# Stepwise mutation of a nanobody against ribosomal protein bS16

The target was bS16, a protein of the small ribosomal subunit, from the Parcubacteria group. Its site combined helix, strand and loop residues, with aromatic and aliphatic side chains lying among charged ones. Binding was never measured; all structures and outcomes here were computed predictions.

Target sequence: MLTIRLQRVGRANDPNFRVVVVESKRAPRSGSFIEVLGSYNPRGKRTIQLKENRIRHWISHGAQTSATVHNLLVDAKIIEGKKRPV

Starting nanobody: QVQLVESGGGLAKPGGSLRLSCVATGTISMIFNMGWYRQAPGKDRELVAEIFLFGFTNYADSVKGRFTISRDDAKNAVYLQMSDLKSEDTAVYYCNIVMLNRDGDELSLVSYWGQGTRVTVSS

Co-folded model of the target and the binder:
Amino acid sequence: MLTIRLQRVGRANDPNFRVVVVESKRAPRSGSFIEVLGSYNPRGKRTIQLKENRIRHWISHGAQTSATVHNLLVDAKIIEGKKRPV
Amino acid sequence: QVQLVESGGGLAKPGGSLRLSCVATGTISMIFNMGWYRQAPGKDRELVAEIFLFGFTNYADSVKGRFTISRDDAKNAVYLQMSDLKSEDTAVYYCNIVMLNRDGDELSLVSYWGQGTRVTVSS
Repeated sequence: MLTIRLQRVGRANDPNFRVVVVESKRAPRSGSFIEVLGSYNPRGKRTIQLKENRIRHWISHGAQTSATVHNLLVDAKIIEGKKRPV
Repeated sequence: QVQLVESGGGLAKPGGSLRLSCVATGTISMIFNMGWYRQAPGKDRELVAEIFLFGFTNYADSVKGRFTISRDDAKNAVYLQMSDLKSEDTAVYYCNIVMLNRDGDELSLVSYWGQGTRVTVSS
């Protein structure tokens, strides 16, 4: 099962986040992903980038989204739907 | 339009406690960061604590072990539990959030600030 989720990367006191598509597993491996679909930098420049066409591609092929990613995509107007509880 | 409403400031004695609250109102989208900054008279505004998605936190060294930040995403709120207060904690405390914004085809992160709430710690 394919899942689109946020992945924390970077140093312990300087976190950055990526939106990634991964194969769902009982204990996901650190750093294991199929494709990077976006990034979020909460400090410094405070930037966000989402690869909308790549995200839509994976969703159209049955990828599931975490609640946080679902809500992000709804707020970013990439998908429609009601927000999920987090 | 987004507004931040801060509360919980006031007067405390050394060793005392206060709990600051900040609620975001208006058209709210995904909030990435929430945090508290403070500014004492004659000093620059400084980070006190911030909280990210998934509960990661960052604290100023001067408040580690005494202050605790938390967020409630259902209420779009951030809290600062302040314990073992010291005179050096006297400042105006400002709430800050970093929120997703979409303007046409552009995604960006936009920062919003509260009006500030005064905390005074005096013997």

All three binding loops of the nanobody engaged the site. CDR1 lay against target Y40, P42, I48 and the helical residues N71, L72 and D75. CDR2 covered target L6, R8, F17, P42 and R43, while CDR3 reached from target R46 to E52, A76 and K77. At each step a script mutated the best design so far, the incumbent, and the variant was compared with it. Mutations were carried forward only when the variant replaced the incumbent. Residues were numbered sequentially along each chain.

Step 1. With F56H+S108W, the nanobody was predicted to rank far below the incumbent as a binder. Binder F56 in CDR2 had rested on target R8 and F17, while S108 in CDR3 only grazed target I48. The variant could not be placed reliably on the target. Histidine offers less nonpolar surface than phenylalanine and tryptophan adds considerable bulk, so either mutation could have been responsible.

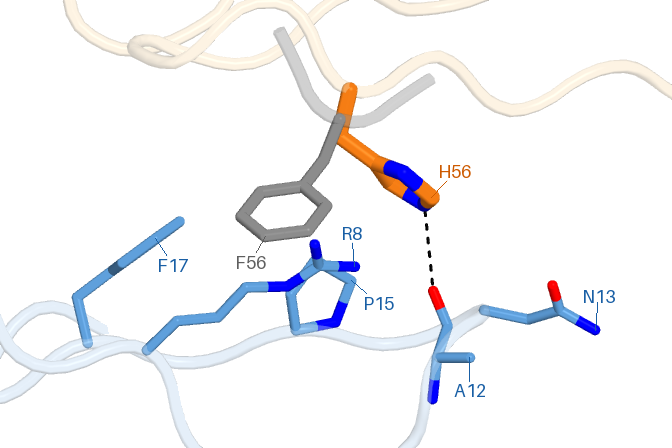
Binder F56H beside target R8, P15 and F17, with the old side chain in gray, the new one in orange and target residues in blue. Each close-up shows one of several predicted models, with close polar atoms joined by dashes; some don't hold up in repeat predictions, and the text doesn't count them.

Step 2. The predicted effect of F32G+F56Y on binding was strongly unfavorable. Binder F32 in CDR1 had sat against the hydrophobic side chains of target Y40, I48 and L72. Glycine left no side chain to cover them, and tyrosine added a hydroxyl to the ring facing target R8 and F17. No dependable complex emerged, and the two effects could not be separated.

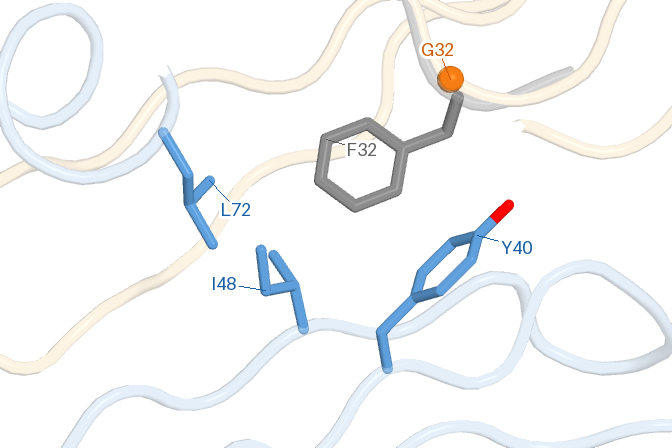
Binder F32G, overlaid on the earlier design's pose, with target Y40, I48 and L72.

Step 3. R102M+L109Y, in short, meant much worse predicted binding. In CDR3, R102 had formed a salt bridge with target E52 and a hydrogen bond to the backbone of target A76, while L109 lay along target R46, T47 and I48. A methionine side chain cannot reproduce those polar interactions, and tyrosine may have been too large, although the variant's position was too uncertain to confirm either idea.

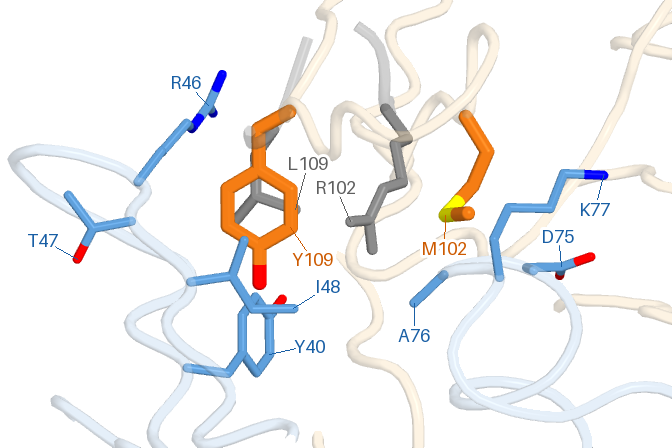
Binder R102M+L109Y, superimposed on the earlier pose, near target R46, I48, A76 and K77.

Step 4. With L109V, the nanobody ranked above the incumbent in predicted binding, and it became the new incumbent. The shorter side chain kept target R46 and I48 and exchanged T47 for Y40. Elsewhere, binder L53 gained contact with target F17, while target R43 lost its salt bridge to binder E50 and its contact with binder F52. A compact, branched residue may have let the loops settle better on the hydrophobic surface.

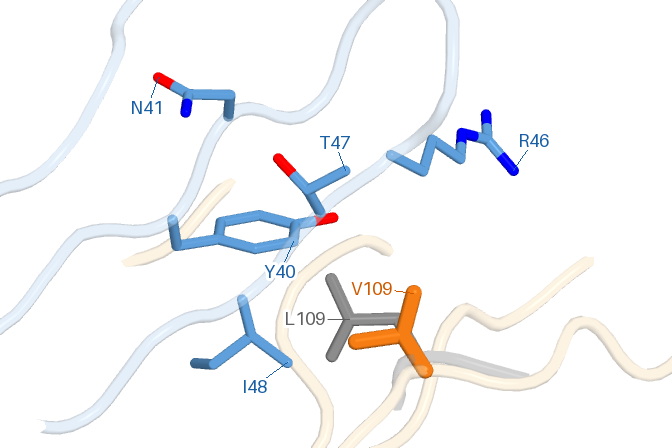
Binder L109V with target Y40, R46, T47 and I48.

Step 5. The computed effect of E50D on binding was strongly unfavorable. Binder E50 in CDR2 had only brushed target R46, whereas D50 formed a salt bridge with target R43. Meanwhile, binder N33 lost the hydrogen bond it made to target Y40 in the incumbent. Pairing the shorter acid with R43 may have drawn the binder away from more useful contacts.

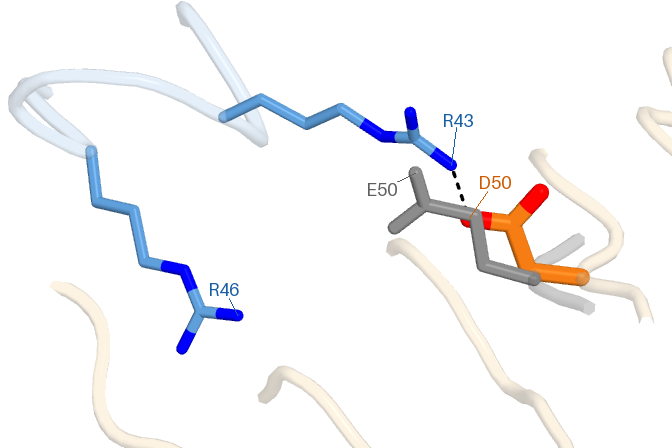
Binder E50D with target R43 and R46.

Step 6. For M30L+V109F, much weaker binding was expected. Binder M30 in CDR1 had lain on target N71 and L72, with a backbone hydrogen bond to target D75, and binder V109 had touched target Y40, R46 and I48. The prediction gave no clear arrangement for the variant. Crowding by an aromatic ring at position 109 would fit steps 3 and 4, but M30L may also have contributed.

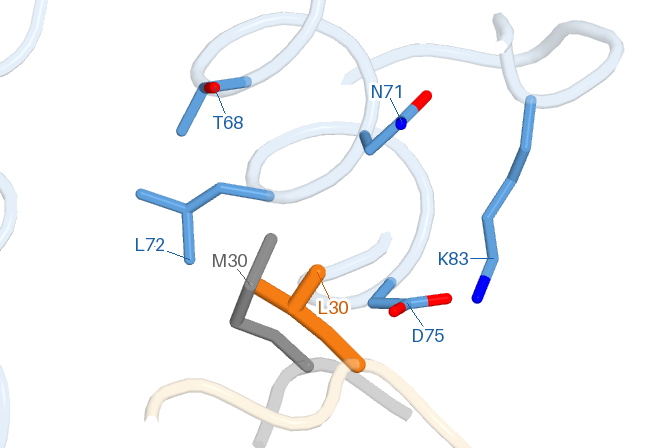
Binder M30L beside target T68, N71, L72 and D75.

Step 7. With S29D+N58S, the design was predicted to fall far below the incumbent as a binder. Binder S29 in CDR1 had contacted target D75, and N58 in CDR2 had made only marginal contact with target N13. An aspartate beside D75 could have introduced charge repulsion, but there was no trustworthy model of the complex in which to check this.

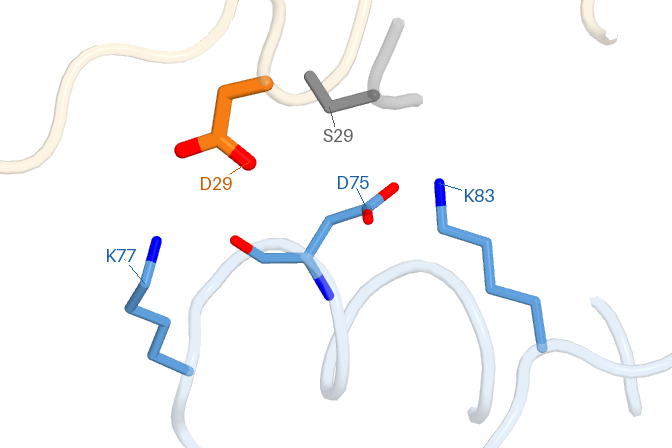
Binder S29D near target D75, K77 and K83.

Step 8. F32L+N33G had a strongly unfavorable effect on modelled binding. Binder L32 kept target Y40 but no longer reached I48 or L72, and G33 gave up both the hydrogen bond and the packing that asparagine had provided at Y40. Binder L53 also left target F17. New contacts from binder M30 to target D75 and from binder E50 to target R43 evidently did not compensate for trimming two adjacent CDR1 side chains.

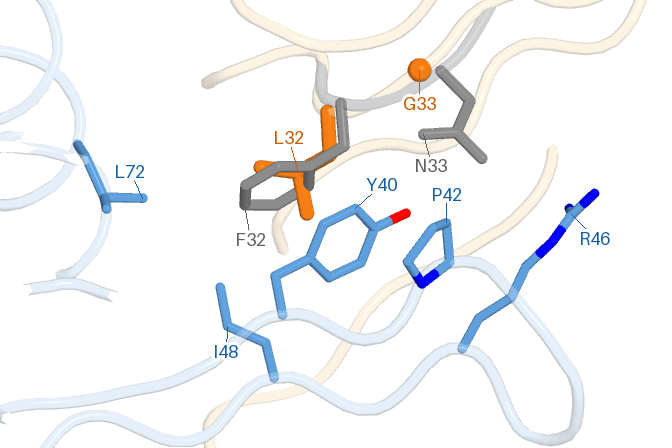
Binder F32L+N33G with target Y40, P42, I48 and L72.

Step 9. In brief, S29I+S108K was predicted to make binding much worse. Two small binder serines, one against target D75 and one just reaching target I48, gave way to a branched hydrophobic residue and a long cationic one. The variant's placement was unresolved, so its contacts offered no explanation.

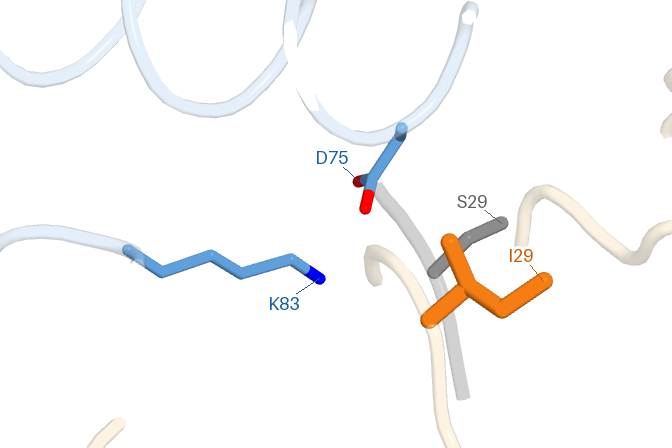
Binder S29I near target D75 and K83.

Step 10. With F32Y+N33Y, predicted binding ranked far below that of the incumbent. Binder F32 had covered target Y40, I48 and L72, and binder N33 had hydrogen-bonded to Y40. No convincing binding geometry was found afterward. A hydroxyl among nonpolar groups, or a large ring in place of the small amide, could each have disturbed this part of CDR1.

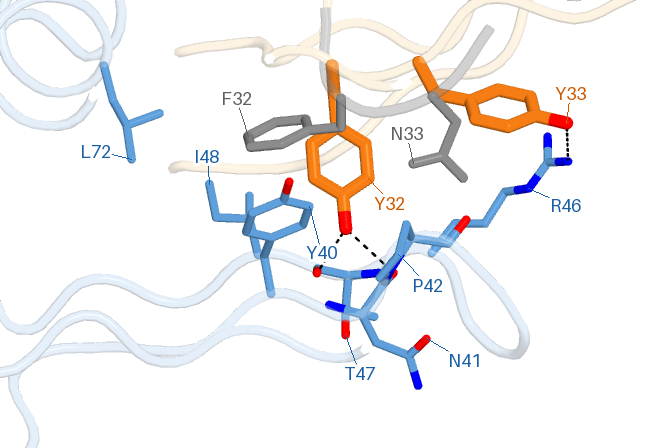
Binder F32Y+N33Y among target Y40, P42, I48 and L72.

Step 11. The expected effect of R102K on binding was unfavorable. Lysine kept the hydrogen bond to the backbone of target A76 and lay against A76 and K77, but the salt bridge to target E52 disappeared. Positive charge alone therefore seemed insufficient. The broad guanidinium group of arginine can engage two partners at once, which the single amine of lysine apparently could not do here.

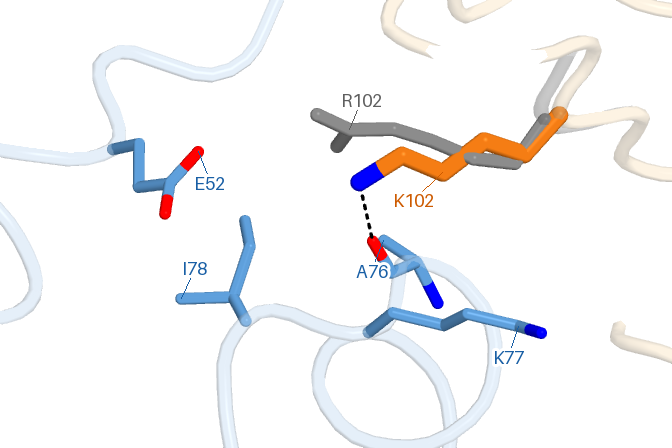
Binder R102K with target E52, A76, K77 and I78.

Step 12. N33D+F52R left predicted binding about the same, and the incumbent was retained. Binder D33 preserved the contacts with target Y40 and added a salt bridge to target R46. In CDR2, R52 kept target P42 but traded packing against P15 and F17 for a salt bridge to target D14 and a hydrogen bond to the P15 backbone. Binder F32 also gained target F17, and binder F56 gained target N13. The cost of stripping water from the new charges may have cancelled these gains.

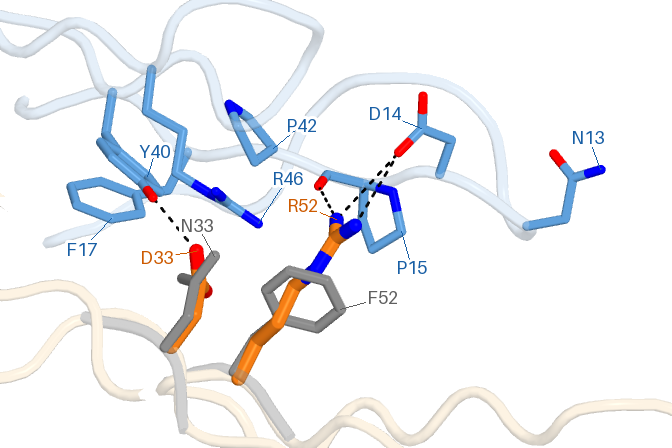
Binder N33D+F52R with target D14, P15, F17, Y40 and R46.

Step 13. With F54L+S111D, the nanobody was predicted to rank above the incumbent as a binder, and both mutations were carried forward. L54 in CDR2 touched target L6 and F17 as phenylalanine had. In CDR3, S111 had scarcely reached target R46, whereas D111 lay against it and formed a salt bridge. Binder L53 gained target L6, and binder S29 lost target D75. Either the new charge pair or a better fit of CDR2 could explain the gain, since neither mutation was tested alone.

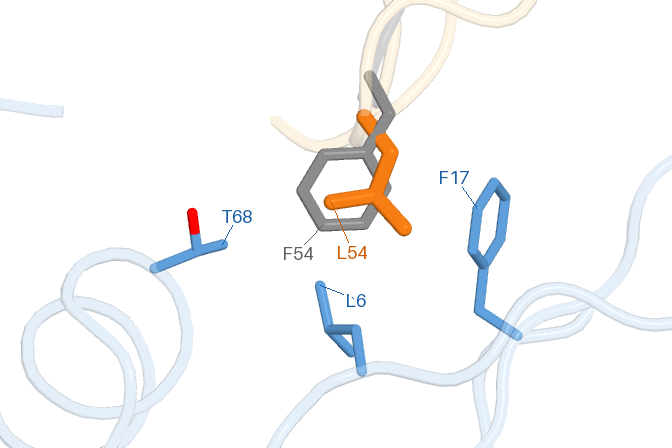
Binder F54L beside target L6, F17 and T68.

Step 14. The predicted effect of F32Y+L53F on binding was highly unfavorable. Binder F32 had contacted target Y40, I48 and L72, and binder L53 had rested on target L6 and F17. As in step 10, a variant with tyrosine at position 32 found no well-defined position on the target. That cast suspicion on the hydroxyl, although the larger ring at position 53 may also have fitted poorly.

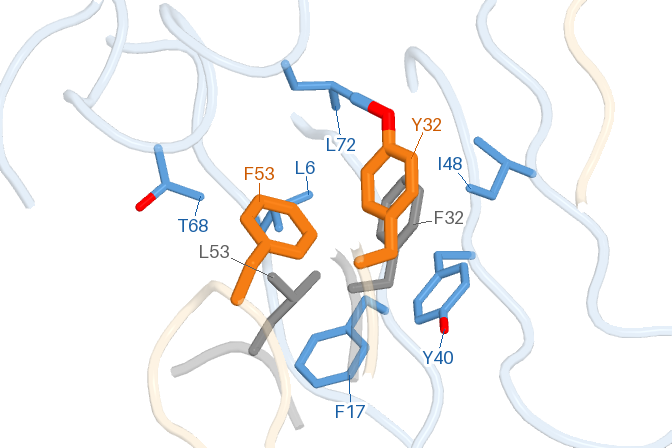
Binder F32Y+L53F with target L6, F17, Y40, I48 and L72.

Step 15. M30F+F32L, in short, improved predicted binding, and this variant became the incumbent. Binder F30 kept methionine's contacts with target L72 and D75, including the backbone hydrogen bond, and extended along the helix to T68 and N71. Binder L32 retained only target Y40, giving up I48 and L72, while binder L100 gained target L72. The larger residue at 30 and the smaller one at 32 may have complemented each other. F32L was thus tolerated in this setting, unlike in its pairing with N33G in step 8.

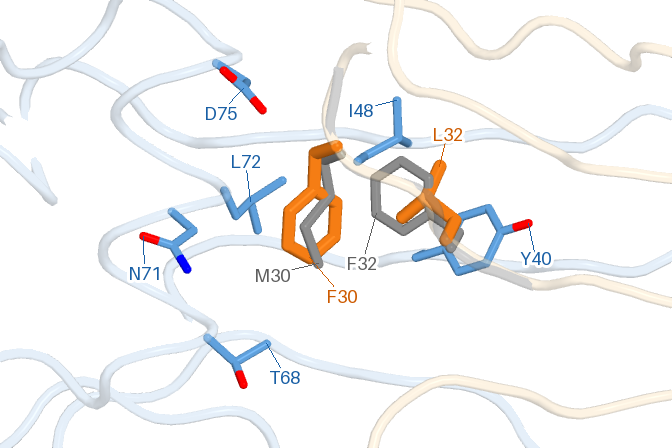
Binder M30F+F32L with target Y40, T68, N71, L72 and D75.

Step 16. With F30Q+L53I, the design ranked below the incumbent in modelled binding. Binder Q30 held target L72 and D75 but lost T68 and N71. Binder I53 kept target L6 and F17 and picked up T68, binder E50 again paired with target R43, and binder R102 added packing against target A76. Replacing a broad ring on the helix with a flexible polar side chain plausibly outweighed these additions, though L53I could have shared the blame.

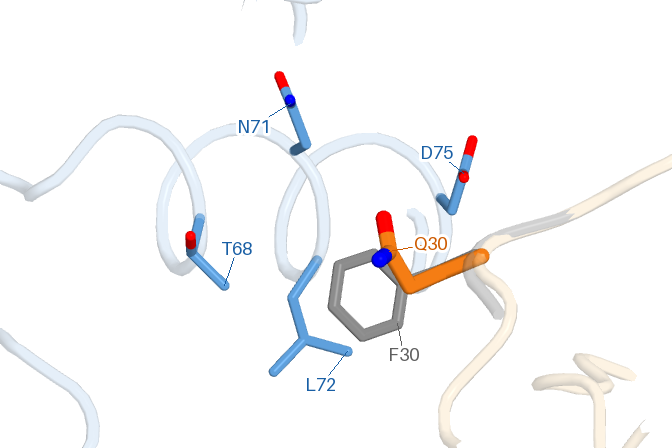
Binder F30Q beside target T68, N71, L72 and D75.

Step 17. L32Y+T57P had a strongly unfavorable computed effect on binding. Binder Y32 reached target I48 as well as Y40, but binder L100 lost target L72 and binder D111 no longer packed against target R46. The salt bridge from binder E50 to target R43 reappeared. In CDR2, T57 had skimmed target A12, and P57 made no lasting contact. Tyrosine may have displaced CDR3, or proline may have strained the CDR2 backbone.

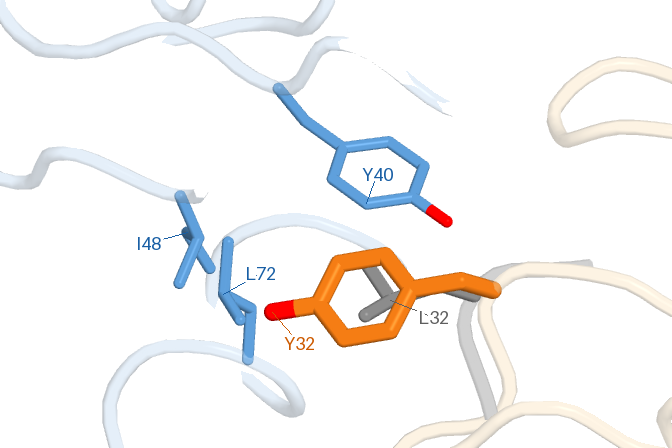
Binder L32Y with target Y40, I48 and L72.

Step 18. For R102L+L107G, the prediction was much worse binding. Binder R102 had linked target E52, A76 and K77, and binder L107 had covered target I48, L50 and A76. The variant could not be positioned with any certainty, probably because CDR3 lost a polar anchor and a hydrophobic contact together.

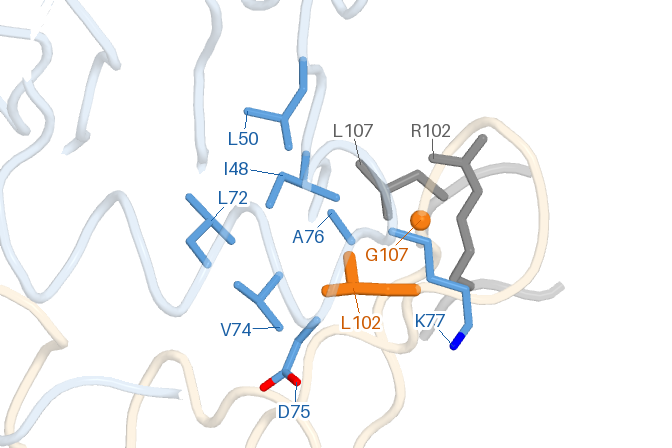
Binder R102L+L107G, overlaid on the earlier pose, with target I48, L50, A76 and K77.

The best design overall came from step 15 and carried M30F+F32L+F54L+L109V+S111D. It ranked far above the starting nanobody in predicted binding, and its interface was modelled with confidence.

Final nanobody: QVQLVESGGGLAKPGGSLRLSCVATGTISFILNMGWYRQAPGKDRELVAEIFLLGFTNYADSVKGRFTISRDDAKNAVYLQMSDLKSEDTAVYYCNIVMLNRDGDELSVVDYWGQGTRVTVSS

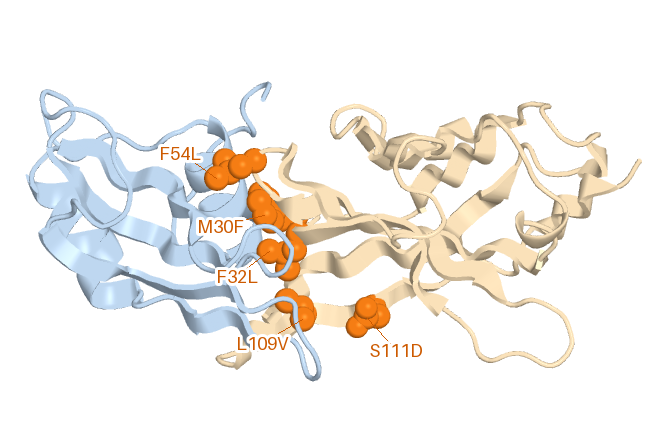
The whole final complex, with the target in pale blue, the binder in pale orange and side chains that differ from the start as orange spheres.

Against this target, the predictions favored a broad hydrophobic interface with a few well-placed polar groups. In CDR1, this meant an aromatic residue at 30 along the target helix from T68 to D75, together with a nonpolar residue at 32 and a small hydrogen-bonding residue at 33, both against target Y40. In CDR2, phenylalanines at 52 and 56 and leucines at 53 and 54 surrounded target F17, although arginine at 52 was tolerated alongside N33D. In CDR3, the favored design placed leucines at 100 and 107 over target I48 and A76, and arginine at 102 between target E52 and the A76 backbone. Compact valines at 98 and 109 and an aspartate at 111 met target R46.

The predictions argued against lysine at binder position 102 and aspartate at 50, each tested alone. Paired mutations gave less direct evidence against glycine or tyrosine at 32 and 33, aromatic rings at 109, more polar rings at 56, and larger replacements for the serines at 29 and 108. A salt bridge to target R43 did not appear worth pursuing: it vanished in a step that improved predicted binding and returned only in variants that ranked lower.